Client: The target is a LOB domain-containing protein from Magnoliopsida: MSCNGCRVLRKGCSESCMLRSCLQWIEGTEAQGHATVFVAKFFGRAGLMSFISAVVENQRPDLFRSLLYEACGRTVDPVNGAVGLLWSGNWHICEAAVQSVLRGDRIISDLDSQAKKKRSESPSSFVVEGI

The starting nanobody is: DVQLVESGGGLVQAGGSLGLSCAASGTISKEYLEGWYRQAPGKQREMVATSNSRGVTNYADSAKGRFTISRDNAKNTVYLQMNSLKPEDTAVYYCNYLQFISSLFMLEYWGQGTQVTVSS

The predicted pose of the binder on its target:
Amino acid sequence: MSCNGCRVLRKGCSESCMLRSCLQWIEGTEAQGHATVFVAKFFGRAGLMSFISAVVENQRPDLFRSLLYEACGRTVDPVNGAVGLLWSGNWHICEAAVQSVLRGDRIISDLDSQAKKKRSESPSSFVVEGI
Amino acid sequence: DVQLVESGGGLVQAGGSLGLSCAASGTISKEYLEGWYRQAPGKQREMVATSNSRGVTNYADSAKGRFTISRDNAKNTVYLQMNSLKPEDTAVYYCNYLQFISSLFMLEYWGQGTQVTVSS
């Protein structure tokens, strides 16, 4: 039976599927699909499969989780990504973004809130929309 | 590989204090986040307090002013000092440790949890 990742990507699947093991840490078939689509959209399907194939099977859940956090982190903070959010004391923003993706919701960035702060002290602004 | 050893849970009266500790062993990166989460029966696990490798802390609103996270670098141990405890603080408390071993590879570890019960 096809894993939820291969199903949403519309690719072939087998019992030896590398993507199946990546998703086992995610509770719920819809959340697994949402995460897969988001990560594949961000890194590309070929890029995602390349990352997965570069590690042994027992590392694949941690790798996929890391890719999800980085995709979310770079959506929120394109310059610094997930590790930068951890570094600046803003990990909760990265975590919230991940939860939004798992629910199938759009990421609402706290950077948008900070950008509004800067705009309210200046008449012009640049608005960055999320993926 | 990181191992977490929790201690300090127990039964305490409302208004009392309790200290939790979590000793981490194994390879520790320069980029980490550590902290305490709790889960009451029938509720989702929630953040209580976190501290990153640069000493930046965050507290849940329910913990501010009553709880203090701190670290002993020599022992690689994180503490949660809980004062002015209330019955609603009753939960299983979990130690959490997250590290980046590279920019695209992170690992997260959880303790097994320690029960804190606050009686009225």

Consultant: All structures and binding effects here are computed, and none has been checked experimentally.

Client: Numbering each chain sequentially, what do the binder mutations p.Leu98Glu and p.Phe105Tyr do?

Consultant: In CDR3, Leu98 rests on target Trp91, and Phe105 on target Asp62 and Leu63. The modelled interface deteriorates sharply, so the starting design stays. The mutant cannot be placed reliably; burying a charge against tryptophan may be the problem.

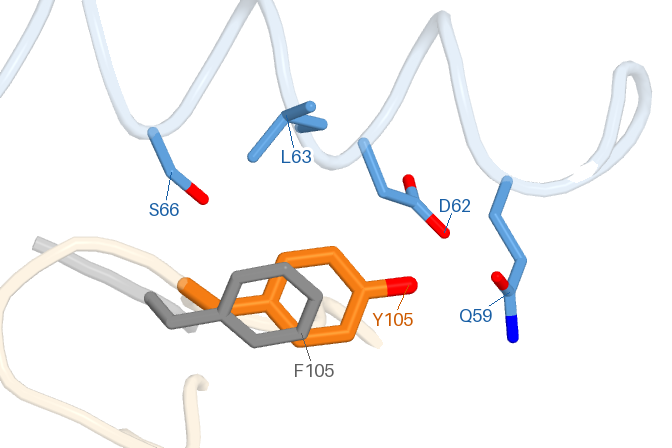
p.Phe105Tyr near target Asp62 and Leu63, with the old side chain gray, the new orange and the target blue. Here and below, any dashes link polar atoms that lie close in one sampled model; a bond that most other predictions lack is treated as absent in the text.

Client: What about p.Asn52Met with p.Phe105His?

Consultant: Asn52, in CDR2, hydrogen-bonds to the target backbone at Leu86 and Trp87, while Phe105 meets target Asp62 and Leu63. The predicted loss is large. No dependable arrangement emerges, perhaps because methionine cannot replace those bonds.

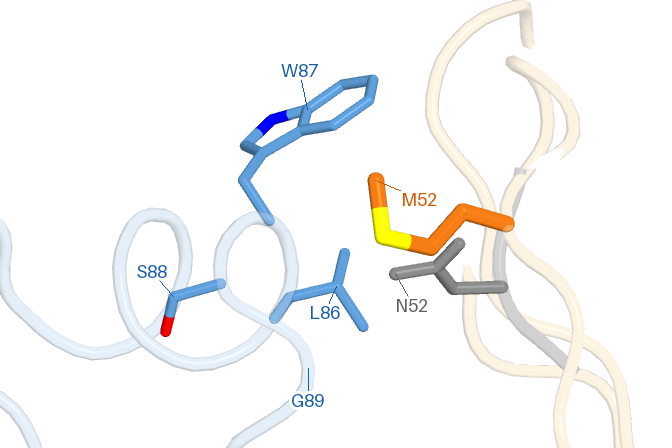
p.Asn52Met beside target Leu86 and Trp87.

Client: And p.Arg54Lys with p.Leu107Asn?

Consultant: Arg54 in CDR2 leans on target Trp87, and Leu107 in CDR3 on target Asp62. The pair is computed to be unfavorable. Lys54 keeps its contact, but Asn107 only grazes Asp62, suggesting that lost packing contributes.

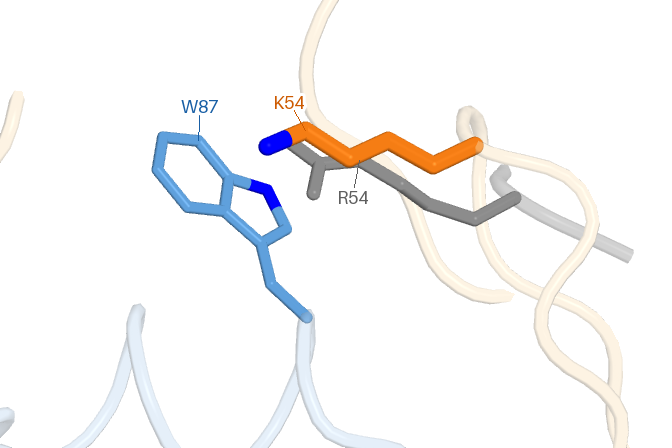
p.Arg54Lys beside target Trp87.

Client: How does p.Phe100Tyr with p.Met106Ile fare?

Consultant: In CDR3, Phe100 covers target Ala82, Val83, Leu86 and Trp91. Met106 contacts target Arg65, Ser66, Tyr69 and Trp91, its backbone bonding to Ser66. The prediction is essentially unchanged, so neither mutation is kept. Tyr100 gains a hydrogen bond to target Glu70, but both positions pack less widely and binder Phe105 loses its contacts, plausibly cancelling the benefit.

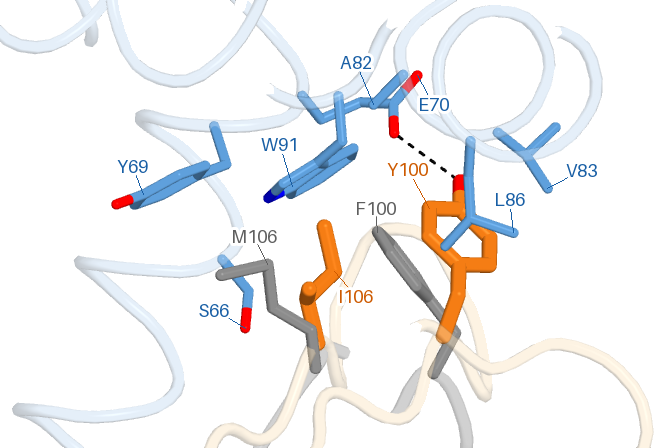
p.Phe100Tyr and p.Met106Ile among target Ser66, Glu70, Val83 and Trp91.

Client: What happens with p.Val56Ala and p.Leu104Asp?

Consultant: Val56 in CDR2 touches target Gly89; Leu104 in CDR3 lies against target Phe51 and Glu70. There is a large predicted loss. Ala56 makes no lasting contact, and Asp104 trades hydrophobic packing for probable repulsion from Glu70.

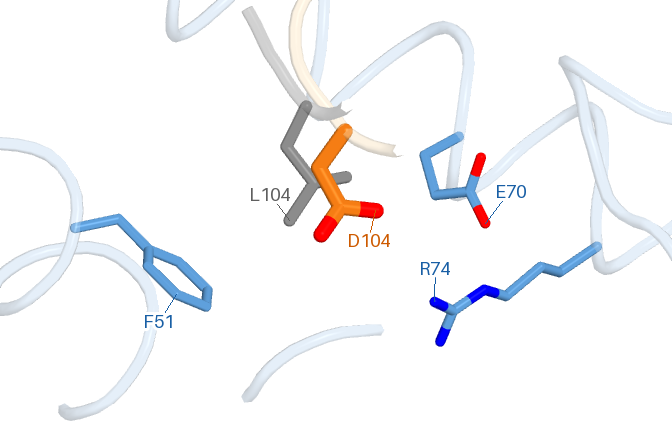
p.Leu104Asp near target Phe51, Glu70 and Arg74.

Client: And p.Phe100Leu with p.Phe105Tyr?

Consultant: Phe100 sits on the target's hydrophobic patch around Val83, and Phe105 on target Asp62 and Leu63. The modelled interface improves, making this mutant the best design so far and the new base. Leu100 contacts target Val83 and Trp87, while Tyr105 keeps the old ring's partners. In the binder framework, Tyr37 now hydrogen-bonds to target Glu95 and Met47 meets target His92. The smaller leucine may let the nanobody settle differently, though neither mutation is assessed alone.

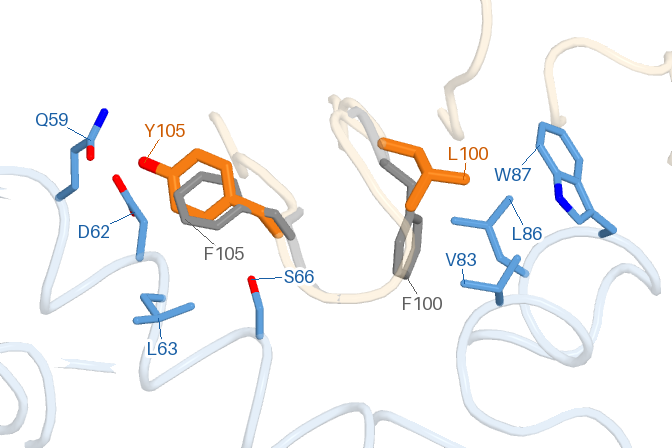
p.Phe100Leu and p.Phe105Tyr with target Asp62, Leu63, Val83 and Trp87.

Client: What about p.Leu104Asn with p.Met106Ile?

Consultant: Leu104 touches target Phe51 and Glu70; Met106 now rests on target Trp91, retaining its backbone bond to Ser66. This is computed to be strongly unfavorable. The mutant's placement is uncertain, but a polar residue at 104 may again sacrifice useful packing.

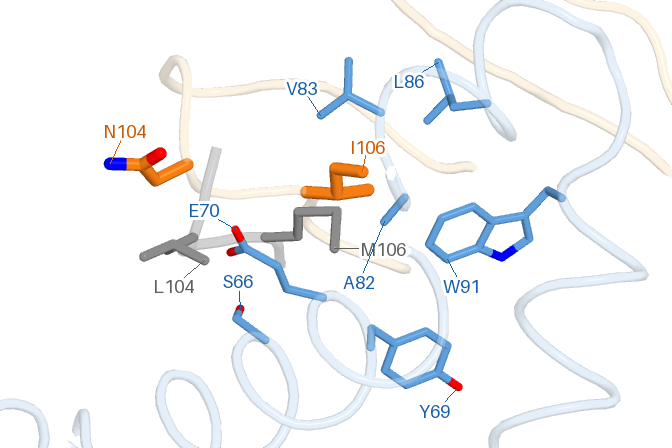
p.Leu104Asn and p.Met106Ile with target Ser66, Glu70 and Trp91.

Client: And p.Met106Leu with p.Glu108Lys?

Consultant: Met106 engages target Ser66 and Trp91, and CDR3's Glu108 lies near the similarly charged target Glu95. The modelled interface deteriorates greatly. No trustworthy contacts are available to explain it, although lysine could be repelled by nearby target Arg65.

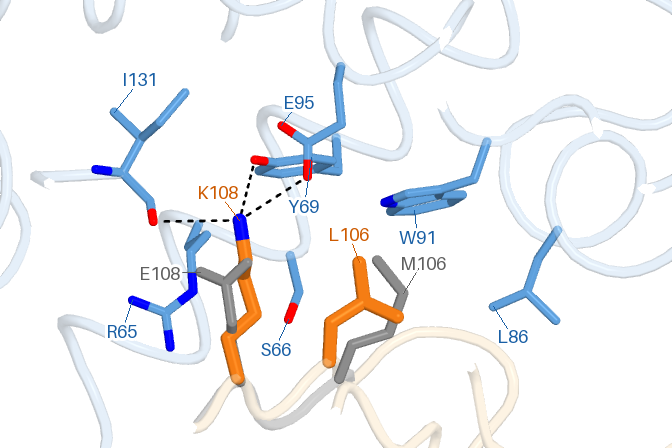
p.Met106Leu and p.Glu108Lys near target Arg65, Trp91 and Glu95.

Client: What do p.Tyr105Asp and p.Leu107Trp do?

Consultant: Both existing residues contact target Asp62, and Tyr105 also reaches target Leu63. A heavy predicted loss follows. Asp105 merely brushes target Ser66, Trp107 hardly reaches Asp62, and the framework contacts disappear. A short acid probably substitutes poorly for a ring beside an acidic surface.

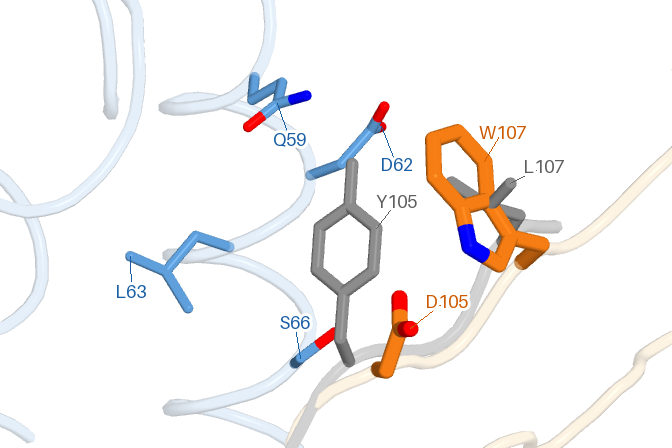
p.Tyr105Asp and p.Leu107Trp near target Asp62, Leu63 and Ser66.

Client: How about p.Asn52Asp with p.Tyr105Asn?

Consultant: Asn52 bonds to the target backbone at Leu86 and Trp87; Tyr105 covers target Asp62 and Leu63. The combination is computed to be very unfavorable, with no clear binding geometry. Aspartate cannot donate hydrogen bonds as asparagine does, and the ring at 105 is gone; either could matter.

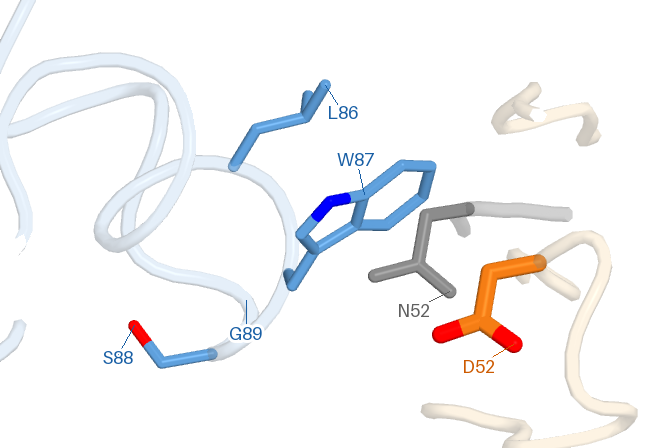
p.Asn52Asp beside target Leu86 through Gly89.

Client: And p.Glu31Leu with p.Arg54Trp?

Consultant: Glu31, in CDR1, and Arg54 both lean on target Trp87. The modelled interface deteriorates severely. The mutant finds no convincing fit, so a preference for flexible, charged residues there is only a guess.

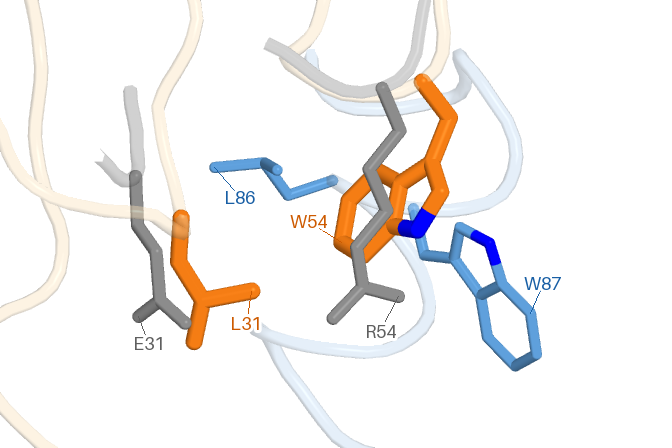
p.Glu31Leu and p.Arg54Trp around target Leu86 and Trp87.

Client: What comes of p.Tyr32Val with p.Leu98Trp?

Consultant: CDR1's Tyr32 skims target Leu86 and Trp87, while Leu98 contacts target Trp91. The pair is computed to be roughly neutral and is not retained. Trp98 adds target Arg65 and Tyr69 as partners, but binder Leu100 loses Trp87, possibly an even trade.

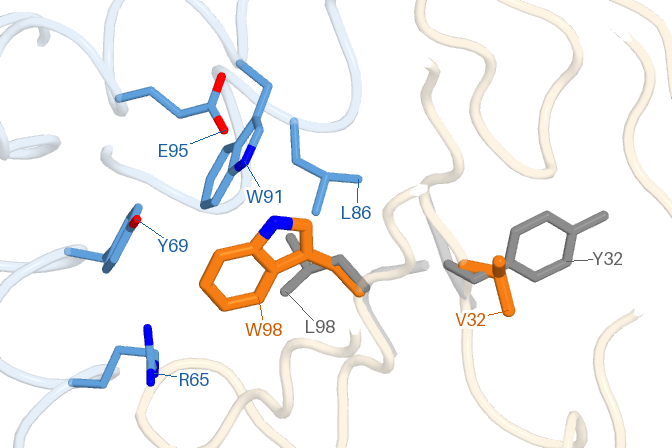
p.Tyr32Val and p.Leu98Trp with target Arg65, Tyr69, Leu86 and Trp91.

Client: And p.Tyr32Arg with p.Asn52Met?

Consultant: Tyr32 lightly touches target Leu86 and Trp87, whose backbone Asn52 bonds to. The predicted loss is large, and the complex is poorly defined. Every mutant replacing Asn52 fares badly, suggesting its bonds matter, though each carries a second mutation.

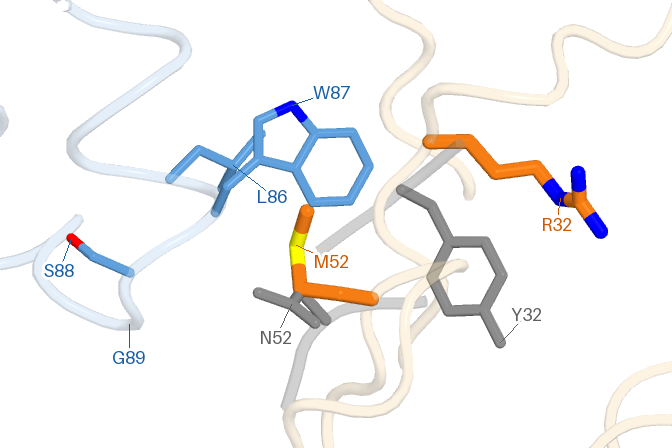
p.Tyr32Arg and p.Asn52Met near target Leu86 and Trp87.

Client: What about p.Leu33Asn with p.Tyr105Val?

Consultant: Leu33, in CDR1, nestles against target Leu86 and Trp91, and Tyr105 against target Asp62 and Leu63. The modelled interface deteriorates markedly. No reliable orientation appears; both mutations plausibly remove packing surface.

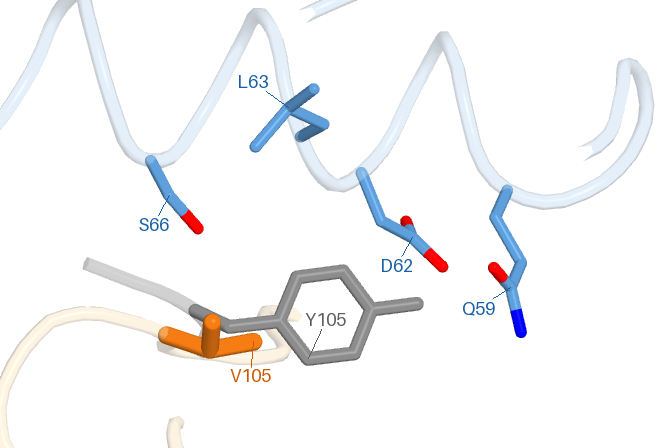
p.Tyr105Val near target Asp62 and Leu63.

Client: And p.Leu33Phe with p.Ser53His?

Consultant: Leu33 contacts target Leu86 and Trp91, while CDR2's Ser53 grazes target Trp87. This is computed to be highly unfavorable. Phe33 adds target Gly89 and His53 rests on Trp87, yet binder Tyr37 loses target Glu95 and binder Asn52 stops packing against Trp87. The added bulk may shift the nanobody.

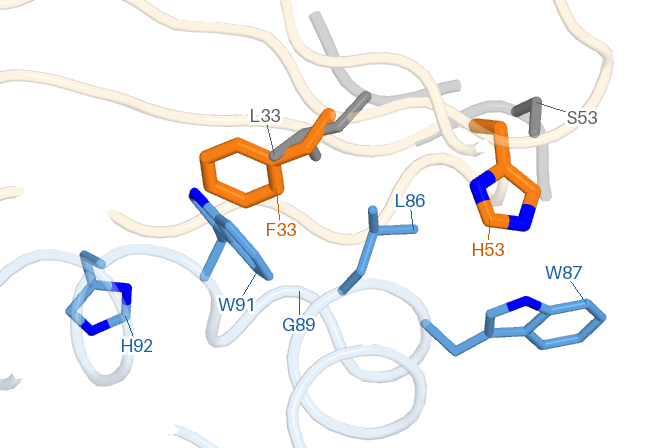
p.Leu33Phe and p.Ser53His among target Leu86, Trp87, Gly89 and Trp91.

Client: How does p.Asn58Ser with p.Met106Phe fare?

Consultant: Asn58, in CDR2, hydrogen-bonds to target His92 and the Gly89 backbone; Met106 engages target Ser66 and Trp91. There is a predicted gain, and both mutations are kept. Ser58 loses the His92 bond but keeps the other and sits against Gly89. Phe106 retains the backbone bond and spans target Arg65, Ser66, Tyr69 and Trp91. Its ring may suit that partly aromatic surface, though the two effects cannot be separated.

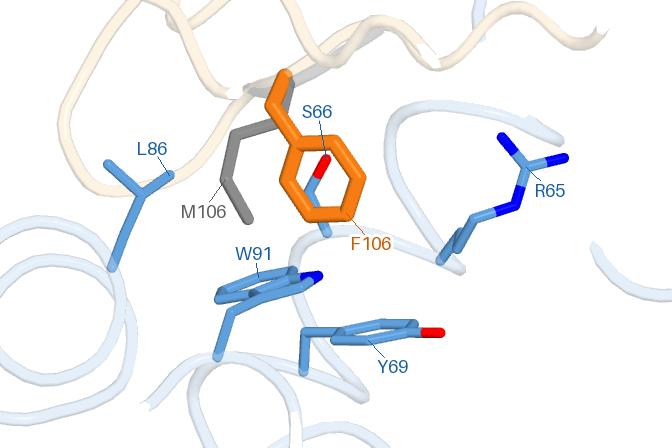
p.Met106Phe among target Arg65, Ser66, Tyr69 and Trp91.

Client: Which design is best overall?

Consultant: The one carrying p.Asn58Ser, p.Phe100Leu, p.Phe105Tyr and p.Met106Phe, with a confidently modelled interface and a large predicted gain over the start: DVQLVESGGGLVQAGGSLGLSCAASGTISKEYLEGWYRQAPGKQREMVATSNSRGVTSYADSAKGRFTISRDNAKNTVYLQMNSLKPEDTAVYYCNYLQLISSLYFLEYWGQGTQVTVSS

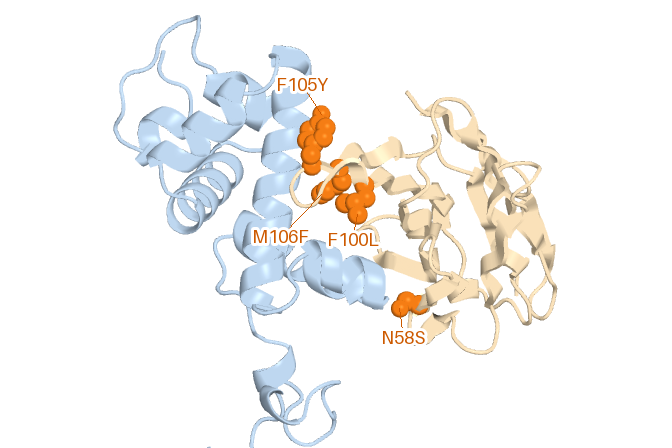
The final complex, with the target pale blue, the binder pale orange and its changed side chains as orange spheres.

Client: What does this target want from a binder?

Consultant: The predictions favor hydrophobic cover for target Val83, Leu86, Trp87 and Trp91, supplied by leucines at binder positions 33, 98 and 100, with tryptophan apparently tolerated at 98. They also favor Leu104, Leu107 and aromatic rings at 105 and 106 along the target helix from Asp62 to Glu70. Binder Asn52, Ser58 and Tyr37 provide hydrogen bonds, while Glu31 and Arg54 flank target Trp87.

Because the mutations come in pairs, individual warnings are tentative. Still, the predictions argue against replacing Asn52, placing acids at 98, 104 or 105, shrinking 105, making 33 polar or bulkier, or reversing the charge at 108.